The target is the Clp protease protein ClpS from Cytophagia, or possibly one domain of it.

Target sequence: MRLSYKEQESVDVLEEVVEEDLCDLVVFNDDVNTFEHVINILMKVCKHSAEQAEQCTLLIHYKGKCTVKHGSFTELRPMCESILDAGITATVM

Starting minibinder: MEEEKKKEEREKLKKKLKNAIEQFEFNFSVLIRMLKKLKRIIKAGKSEKSIERQLDAIEIAVENFLKVFKKIIKLIEELISQ

Predicted starting complex, target first:
């Protein structure tokens, strides 16, 4: 009798909705990085399209910061480390 | 059955606490890097605007650092109340 792995999954789905904490990967404006460098890093690390990366780079420049990705801390940490290693100020919030 | 559920809830809380502590440690390391960058900006004689930008970023990072600390406190309180 194979009942109910489906039924248990339905209950697990409800618990899973509450499980993850959503974080923001935030990139800050600084005076050492060119637009081209920031755009290239966002495309490489965050998988932005060229258009997304350009828009985020403009927001970073004019508004001082931009959230470039949402996700769990575990997902965002290595992305943040890659951005920091590229010389761009970023953190997970 | 009730004891098994309570044990599972405690293990979920412990995992959330571990993740929050790891985030706290990471956010601290980033804050240190931001402060080091501020020192370099000042030493290089960069503009007042460059200094203010870095300070604004640090302030936001400090506010977030405090939020993560409060989350750790809340998780510990929940764990103790079991």
């Amino acid at each position: 009798m194979r009942l109910s792995y489906k039924e248990q999954e339905s209950v697990d789905v409800l618990e899973e909705v509450v499980e993850e904490d959503l974080c923001d990967l935030v990139v800050f404006n600084d005076d050492v990085n060119t637009f081209e460098h920031v755009i290239n890093i966002l495309m490489k690390v965050c998988k932005h399209s060229a258009e997304q990366a350009e828009q985020c780079t403009l927001l970073i420049h004019y508004k001082g910061k931009c959230t470039v990705k949402h996700g769990s801390f575990t997902e965002l940490r290595p992305m943040c480390e890659s951005i920091l290693d590229a010389g761009i100020t970023a953190t997970v919030m | 059955m009730e004891e098994e559920k309570k044990k599972e809830e405690r293990e979920k809380l412990k995992k959330k606490l571990k993740n929050a502590i790891e985030q706290f440690e990471f956010n601290f390391s980033v804050l240190i890097r931001m402060l080091k960058k501020l020192k370099r900006i000042i030493k290089a004689g960069k503009s007042e605007k460059s200094i203010e930008r870095q300070l604004d970023a640090i302030e936001i990072a400090v506010e977030n650092f405090l939020k993560v600390f409060k989350k750790i406190i809340k998780l510990i309180e929940e764990l103790i109340s079991q």

Every structure and every effect on binding described here is computed, not measured.

Step 1 makes the edits E22D, Q23E and S50A, and predicted binding stays about the same. Binder position 23 rests against target F73 as either glutamine or glutamate, and position 22 remains marginal. Alanine at 50 has no hydroxyl to hydrogen bond with target D31, though bonds gained elsewhere may compensate. The starting design remains the template, the best design so far, on which new edits are made.

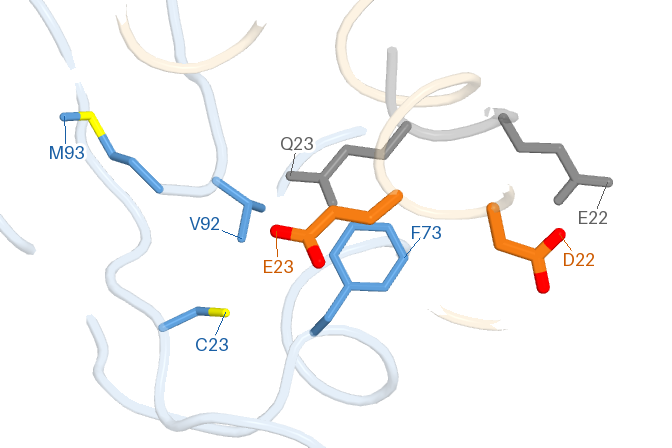
Binder edits Q23E and E22D with target F73, V92 and M93, showing old side chains in gray, new ones in orange and target residues in blue. The close-ups each come from a single predicted structure, whose polar contacts are dashed; the discussion ignores those that don't recur across predictions.

Step 2 combines R33S, R53I and I60M, with little predicted effect, so the template stays. Serine gives up binder R33's salt bridge to target D85 and its contacts with target L84, which suggests these are dispensable. Binder I53 still meets target N29, while M60 keeps target F28 and K65 but loses M93.

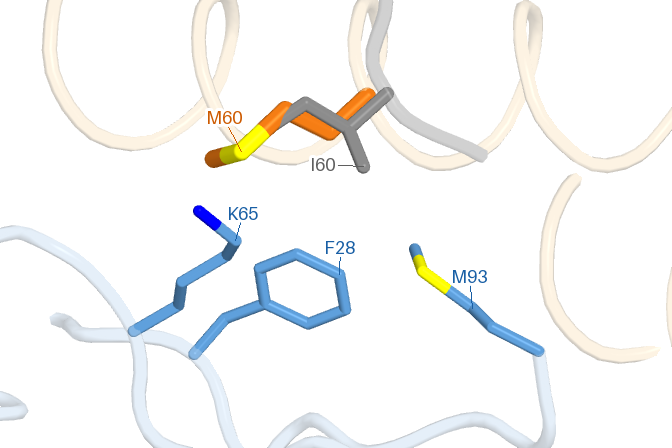
Binder edit I60M with target F28, K65 and M93.

In step 3, K16V, E22N, F26M and M34F are predicted to weaken binding greatly and are discarded. Binder F26, on the first helix, nestles among target F73, R77, C80, E81 and V92. Methionine loses E81 and may fill this site less well than a rigid ring. The bulkier binder F34 additionally reaches target A90, so either edit could disturb the fit.

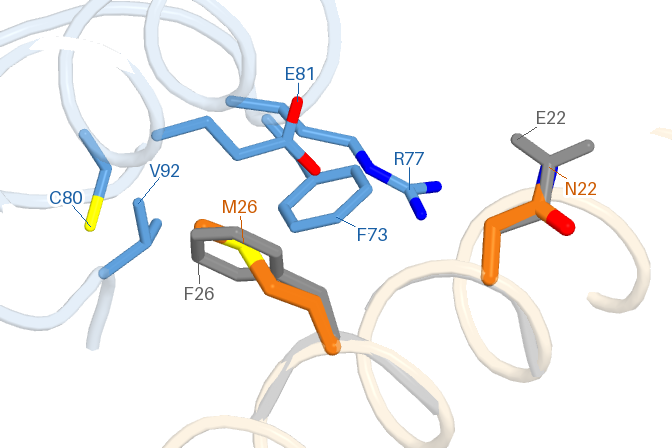
Binder edits F26M and E22N with target F73, R77, C80, E81 and V92, the old binder overlaid on the new pose.

Step 4 tries K12R, K37R, K46H and R53V; predicted binding hardly moves, and none is kept. Arginine at binder 37 preserves the positive charge and the salt bridge to target D30, though not the hydrogen bond to target T89. Binder position 12 loses its salt bridge to target E15, while binder K16 gains one to target D21.

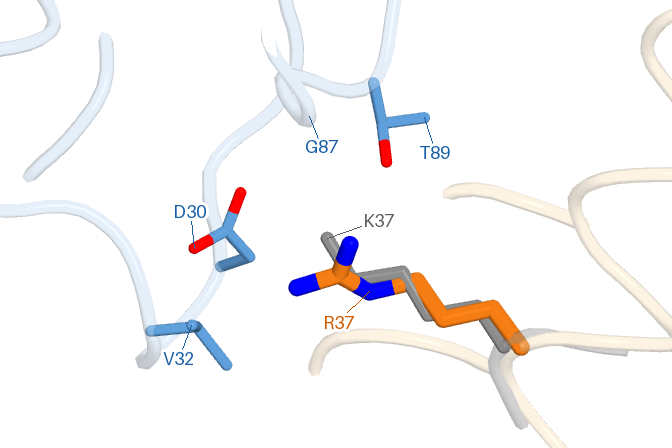
Binder edit K37R with target D30, V32, G87 and T89.

Step 5, with K12Y, I32V, I73V and K74S, is predicted to leave binding much as it was. Tyrosine at binder 12 trades the salt bridge with target E15 for glancing contact with E15, V18 and E19. The other edited positions have no stable contact with the target before or after. The template is unchanged.

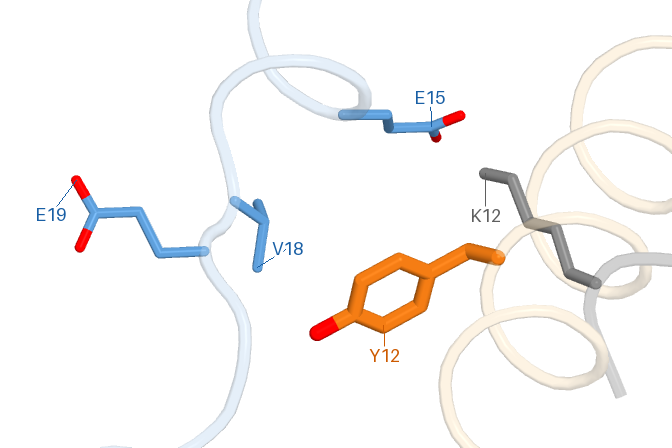
Binder edit K12Y with target E15, V18 and E19.

Step 6 introduces N19Q, R53N and K67R, which together are predicted to strengthen binding. On the second helix, binder R53 lay against target N29, whereas the shorter asparagine donates a hydrogen bond to target D31. Binder Q19 and R67 only graze the target. Elsewhere, binder Q23 and K37 gain hydrogen bonds to the target backbone at V92 and G87, respectively. Better polar pairing may explain the gain, although no single edit can be credited. This design becomes the template.

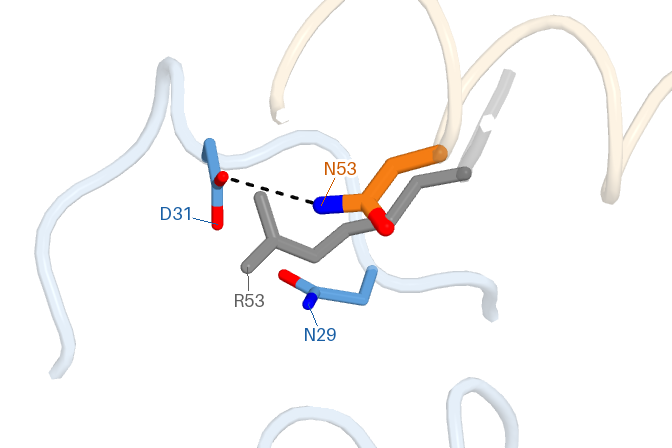
Binder edit R53N with target N29 and D31.

In step 7, the set I60F, N64Q and K71M is predicted to weaken binding and is dropped. Binder F60 adds contact with target T91, but the longer amide at 64 loses its hydrogen bond to the backbone of target V92. Uncharged M71 cannot keep the binder's salt bridge to target D21. The polar losses may outweigh the added packing.

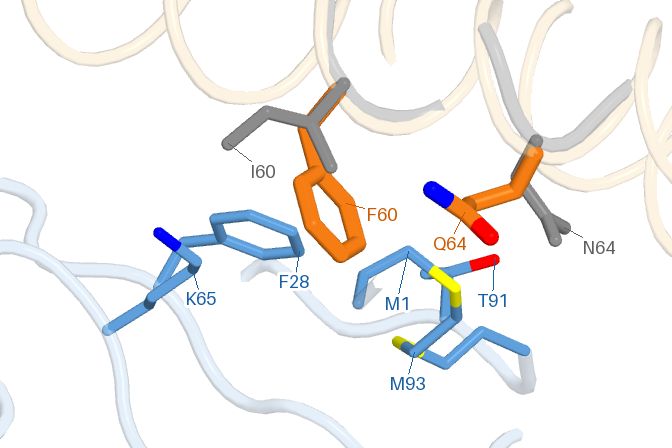
Binder edits I60F and N64Q with target F28, K65, T91 and M93, the old binder overlaid on the new pose.

Step 8 makes Q19F, R67K and K71R, with no appreciable change in predicted binding. Arginine at binder 71 maintains the salt bridge to target D21, and the new ring at 19 merely brushes target F73 and T74. A hydrophobic group generally offers little unless it becomes buried. The template stands.

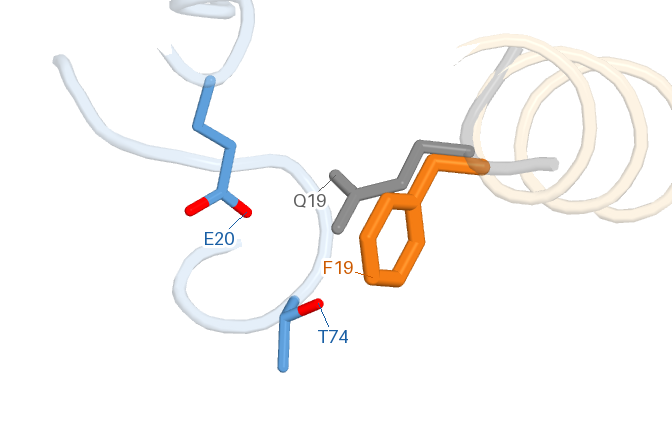
Binder edit Q19F with target E20 and T74.

Step 9 brings E11K, F26L and V30A, which are predicted to weaken binding sharply and are not kept. Leucine at binder 26 retains target F73, C80 and V92 but loses R77 and E81, while binder A30 still touches target T91. The binder shifts, and its salt bridges to target D85 and D30 break. Shrinking two neighbours on one helix face may change how the helix seats.

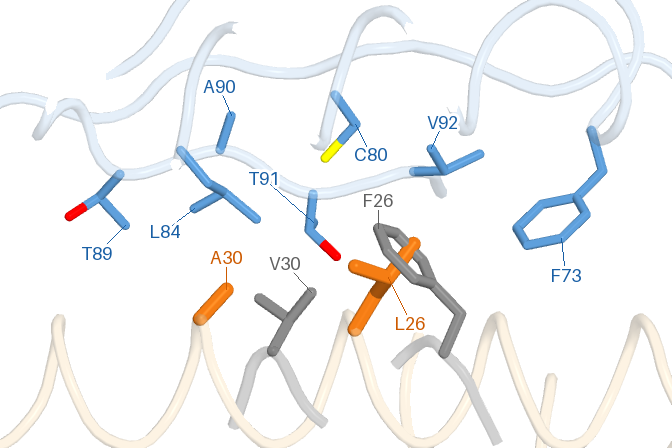
Binder edits F26L and V30A with target F73, C80, L84, T91 and V92.

For step 10, the edits are Q23R, F26L, S50D and N53F, and binding is predicted to weaken greatly. Binder L26 again covers less of the site than phenylalanine. Binder F53 lies against target N29 and G64 but forfeits the hydrogen bond to D31, and binder D50 makes no lasting contact. The cost cannot be divided among these edits, and all are discarded.

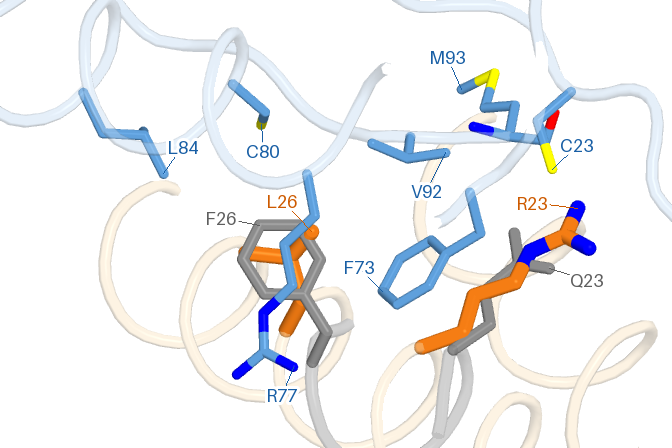
Binder edits F26L and Q23R with target F73, R77, C80, V92 and M93.

Step 11 applies K16A, M34Q, K37H and Q54T, a combination predicted to weaken binding substantially. Binder M34 sat against target F28 and T89, whereas polar glutamine scarcely reaches T89. Histidine at binder 37, shorter and mostly neutral, loses the salt bridge to target D30 and the hydrogen bonds to G87 and T89. Binder positions 54 and 27 lose their hydrogen bonds too, suggesting a broad loosening. The template is retained.

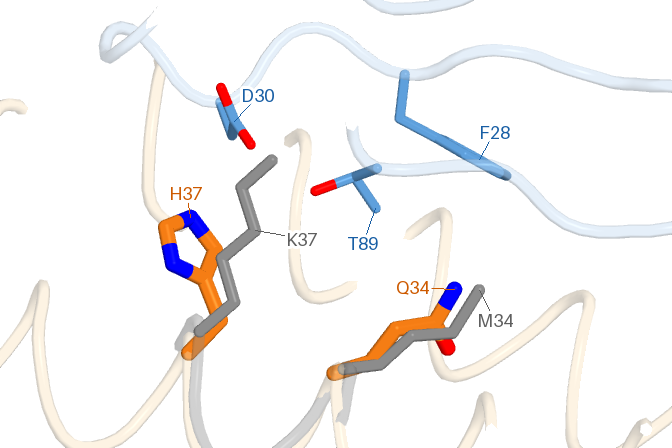
Binder edits K37H and M34Q with target F28, D30 and T89, the old binder overlaid on the new pose.

With K16E, F26V, S50K and I60Y, step 12 is predicted to weaken binding severely and is set aside. The binder cannot be placed reliably on the target, so there are no new contacts to explain the result. Valine may be too short to replace binder F26, but that is conjecture.

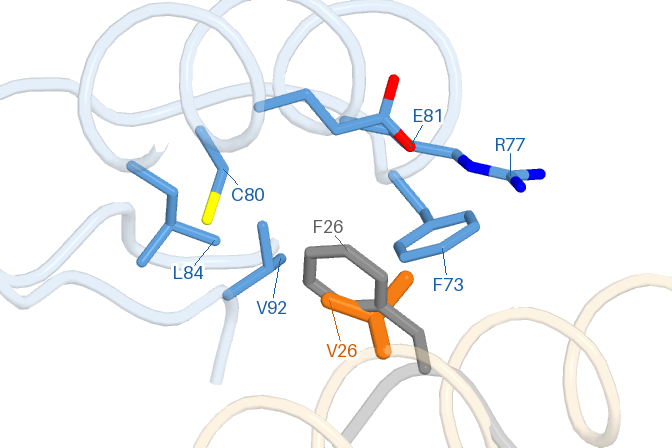
Binder edit F26V with target F73, R77, C80, E81 and V92.

Step 13 tests K12L, Q23E and N27Y, which are predicted to weaken binding by a wide margin. Binder N27 hydrogen bonds to target T91 and the backbone of V92; tyrosine keeps only the latter bond and presses against F73 and V92. Binder E23 loses its own bond to V92, and binder V30, M34 and N53 also lose contacts. Crowding by the large ring is a plausible cause. The edits are dropped.

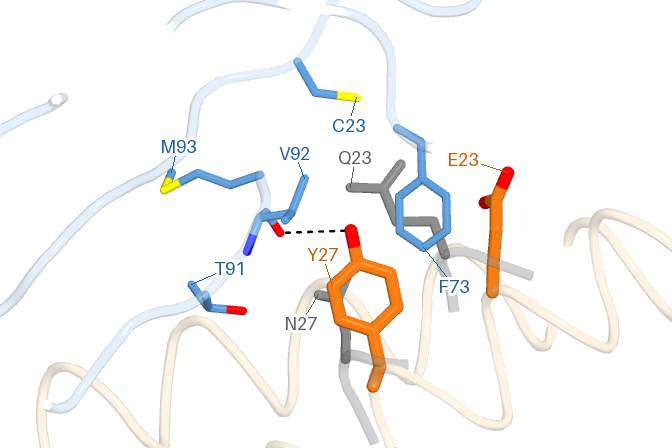
Binder edits N27Y and Q23E with target F73, T91, V92 and M93.

In step 14, K16Y, F26Q and K49H are predicted to weaken binding greatly, leaving the template in place. Glutamine at binder 26 only skims the site that phenylalanine filled, probably because an amide is a poor partner for nonpolar surface. The binder moves, and new contacts, including those of Y16 with target L14, V17 and V18, do not make up the difference.

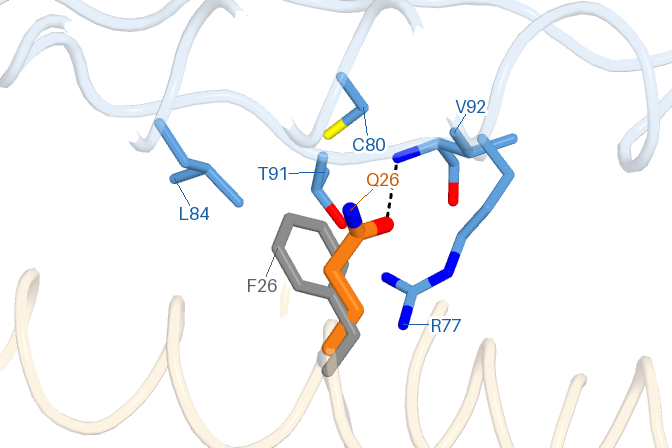
Binder edit F26Q with target R77, C80, L84 and V92, the old binder overlaid on the new pose.

Step 15 combines E11K, K15E, V30S and N64T; binding is predicted to weaken steeply, and none is carried forward. Serine at binder 30 replaces nonpolar contact with target T91 by a hydrogen bond, which may not repay the cost of shedding water. Binder T64 keeps target M93 but loses the backbone bond to V92. Binder positions 11 and 15 remain unengaged.

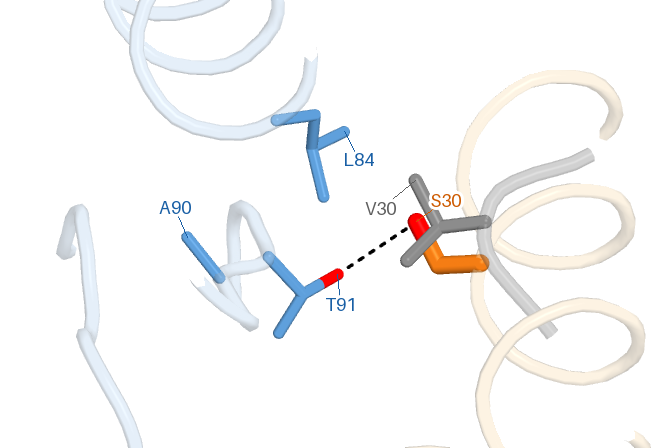
Binder edit V30S with target L84, A90 and T91.

Step 16 makes K12T, Q23K, F26L and K37E, and predicted binding is about level with the template, which stays. Binder L26 again loses target R77 and E81, and reversing the charge at 37 removes the salt bridge to target D30. However, the binder shifts: its T12 meets target V18, its K23 spreads onto target V92 and M93, and its E22 pairs with target R77. These gains may offset the losses, so neither F26 nor K37 is strictly required.

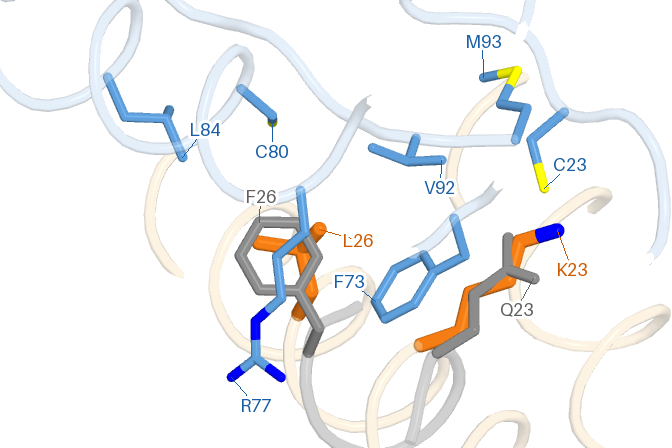
Binder edits F26L and Q23K with target F73, R77, C80, V92 and M93.

Step 17 tries N27I, S50D and A57Q, which are predicted neither to strengthen nor to weaken binding noticeably. Isoleucine loses binder N27's hydrogen bonds, and binder D50 sits near the like charge of target D31. Binder Q57 keeps contact with target F28 and adds a bond to the backbone of N29. The contacts do not fully explain why the losses are tolerated. The template holds.

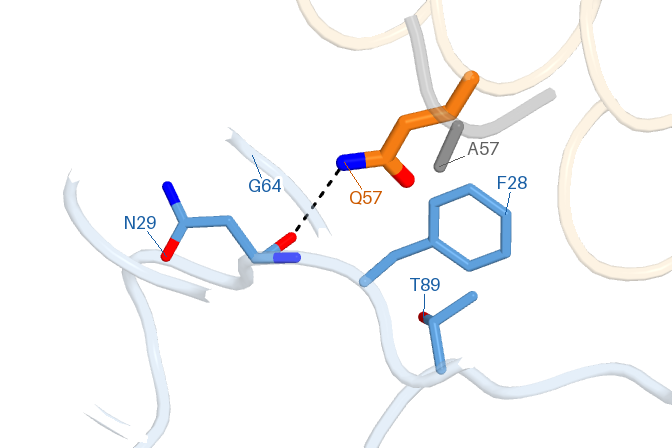
Binder edit A57Q with target F28, N29, G64 and T89.

Step 18 introduces E11R, K12Y, K15I and E22N, and the set is predicted to strengthen binding. Binder positions 11, 12 and 15, early in the first helix, had no stable target contact in the template. Now R11 rests on target L14, Y12 on target V18, and I15 on both, while N22 stays marginal. Binder K16 also gains a salt bridge to target D21 and a hydrogen bond to the backbone of E19. The likely benefit is an added hydrophobic patch with the central packing intact. All four edits enter the template.

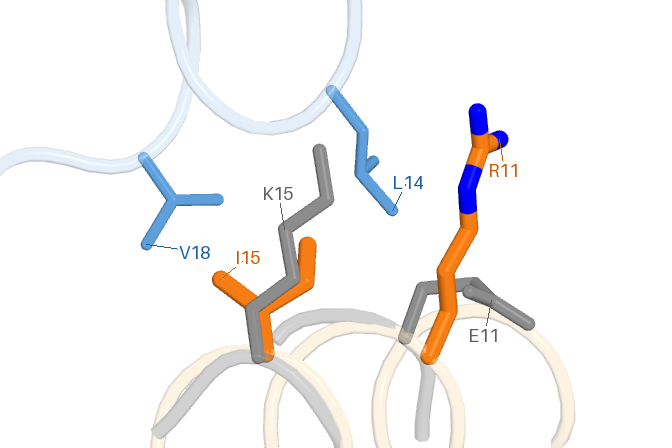
Binder edits K15I and E11R with target L14 and V18, the old binder overlaid on the new pose.

The best design overall carries N19Q, R53N and K67R from step 6 and E11R, K12Y, K15I and E22N from step 18. It is predicted to bind more strongly than the starting design, and its interface is modelled with confidence.

Final sequence: MEEEKKKEERRYLKIKLKQAINQFEFNFSVLIRMLKKLKRIIKAGKSEKSIENQLDAIEIAVENFLRVFKKIIKLIEELISQ

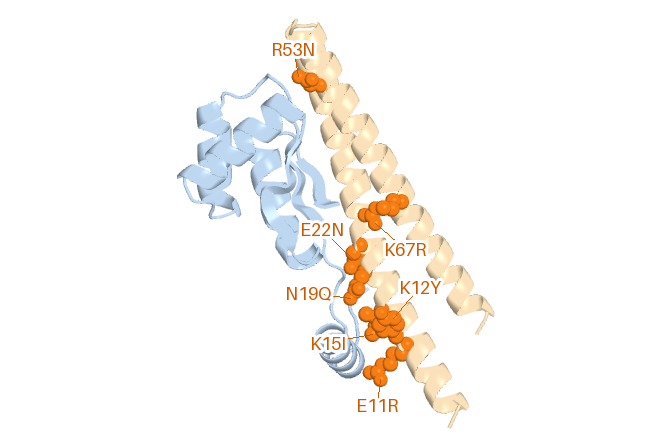
The whole final complex, with the target in pale blue, the binder in pale orange and side chains that differ from the start as orange spheres.

For this target, the predictions favor phenylalanine at binder 26, set among target F73, R77, C80, E81 and V92. Around it they favor nonpolar side chains at binder 30, 34 and 60, covering target F28, L84, T89, T91 and M93. Every design that replaces F26 has much weaker predicted binding, except one leucine variant with new contacts elsewhere. Because edits always come in groups, these preferences are inferences.

The favored polar contacts use short amides at binder 27, 53 and 64 to reach target T91, D31 and the V92 backbone. Positive charges at binder 16, 37 and 71 face target D21 and D30. Several of these contacts can be lost without a predicted penalty, as can the salt bridge of binder R33. The predictions also favor extending the interface over target L14 and V18 with side chains that offer nonpolar surface at binder 11, 12 and 15 together; tyrosine at 12 brings no evident gain in the design that lacks the other two.

The changes to avoid, as modelled, are small or polar residues at binder 26, a bulky ring at 27, polar replacements at 30 or 34, and edits that remove several polar contacts while adding little in return.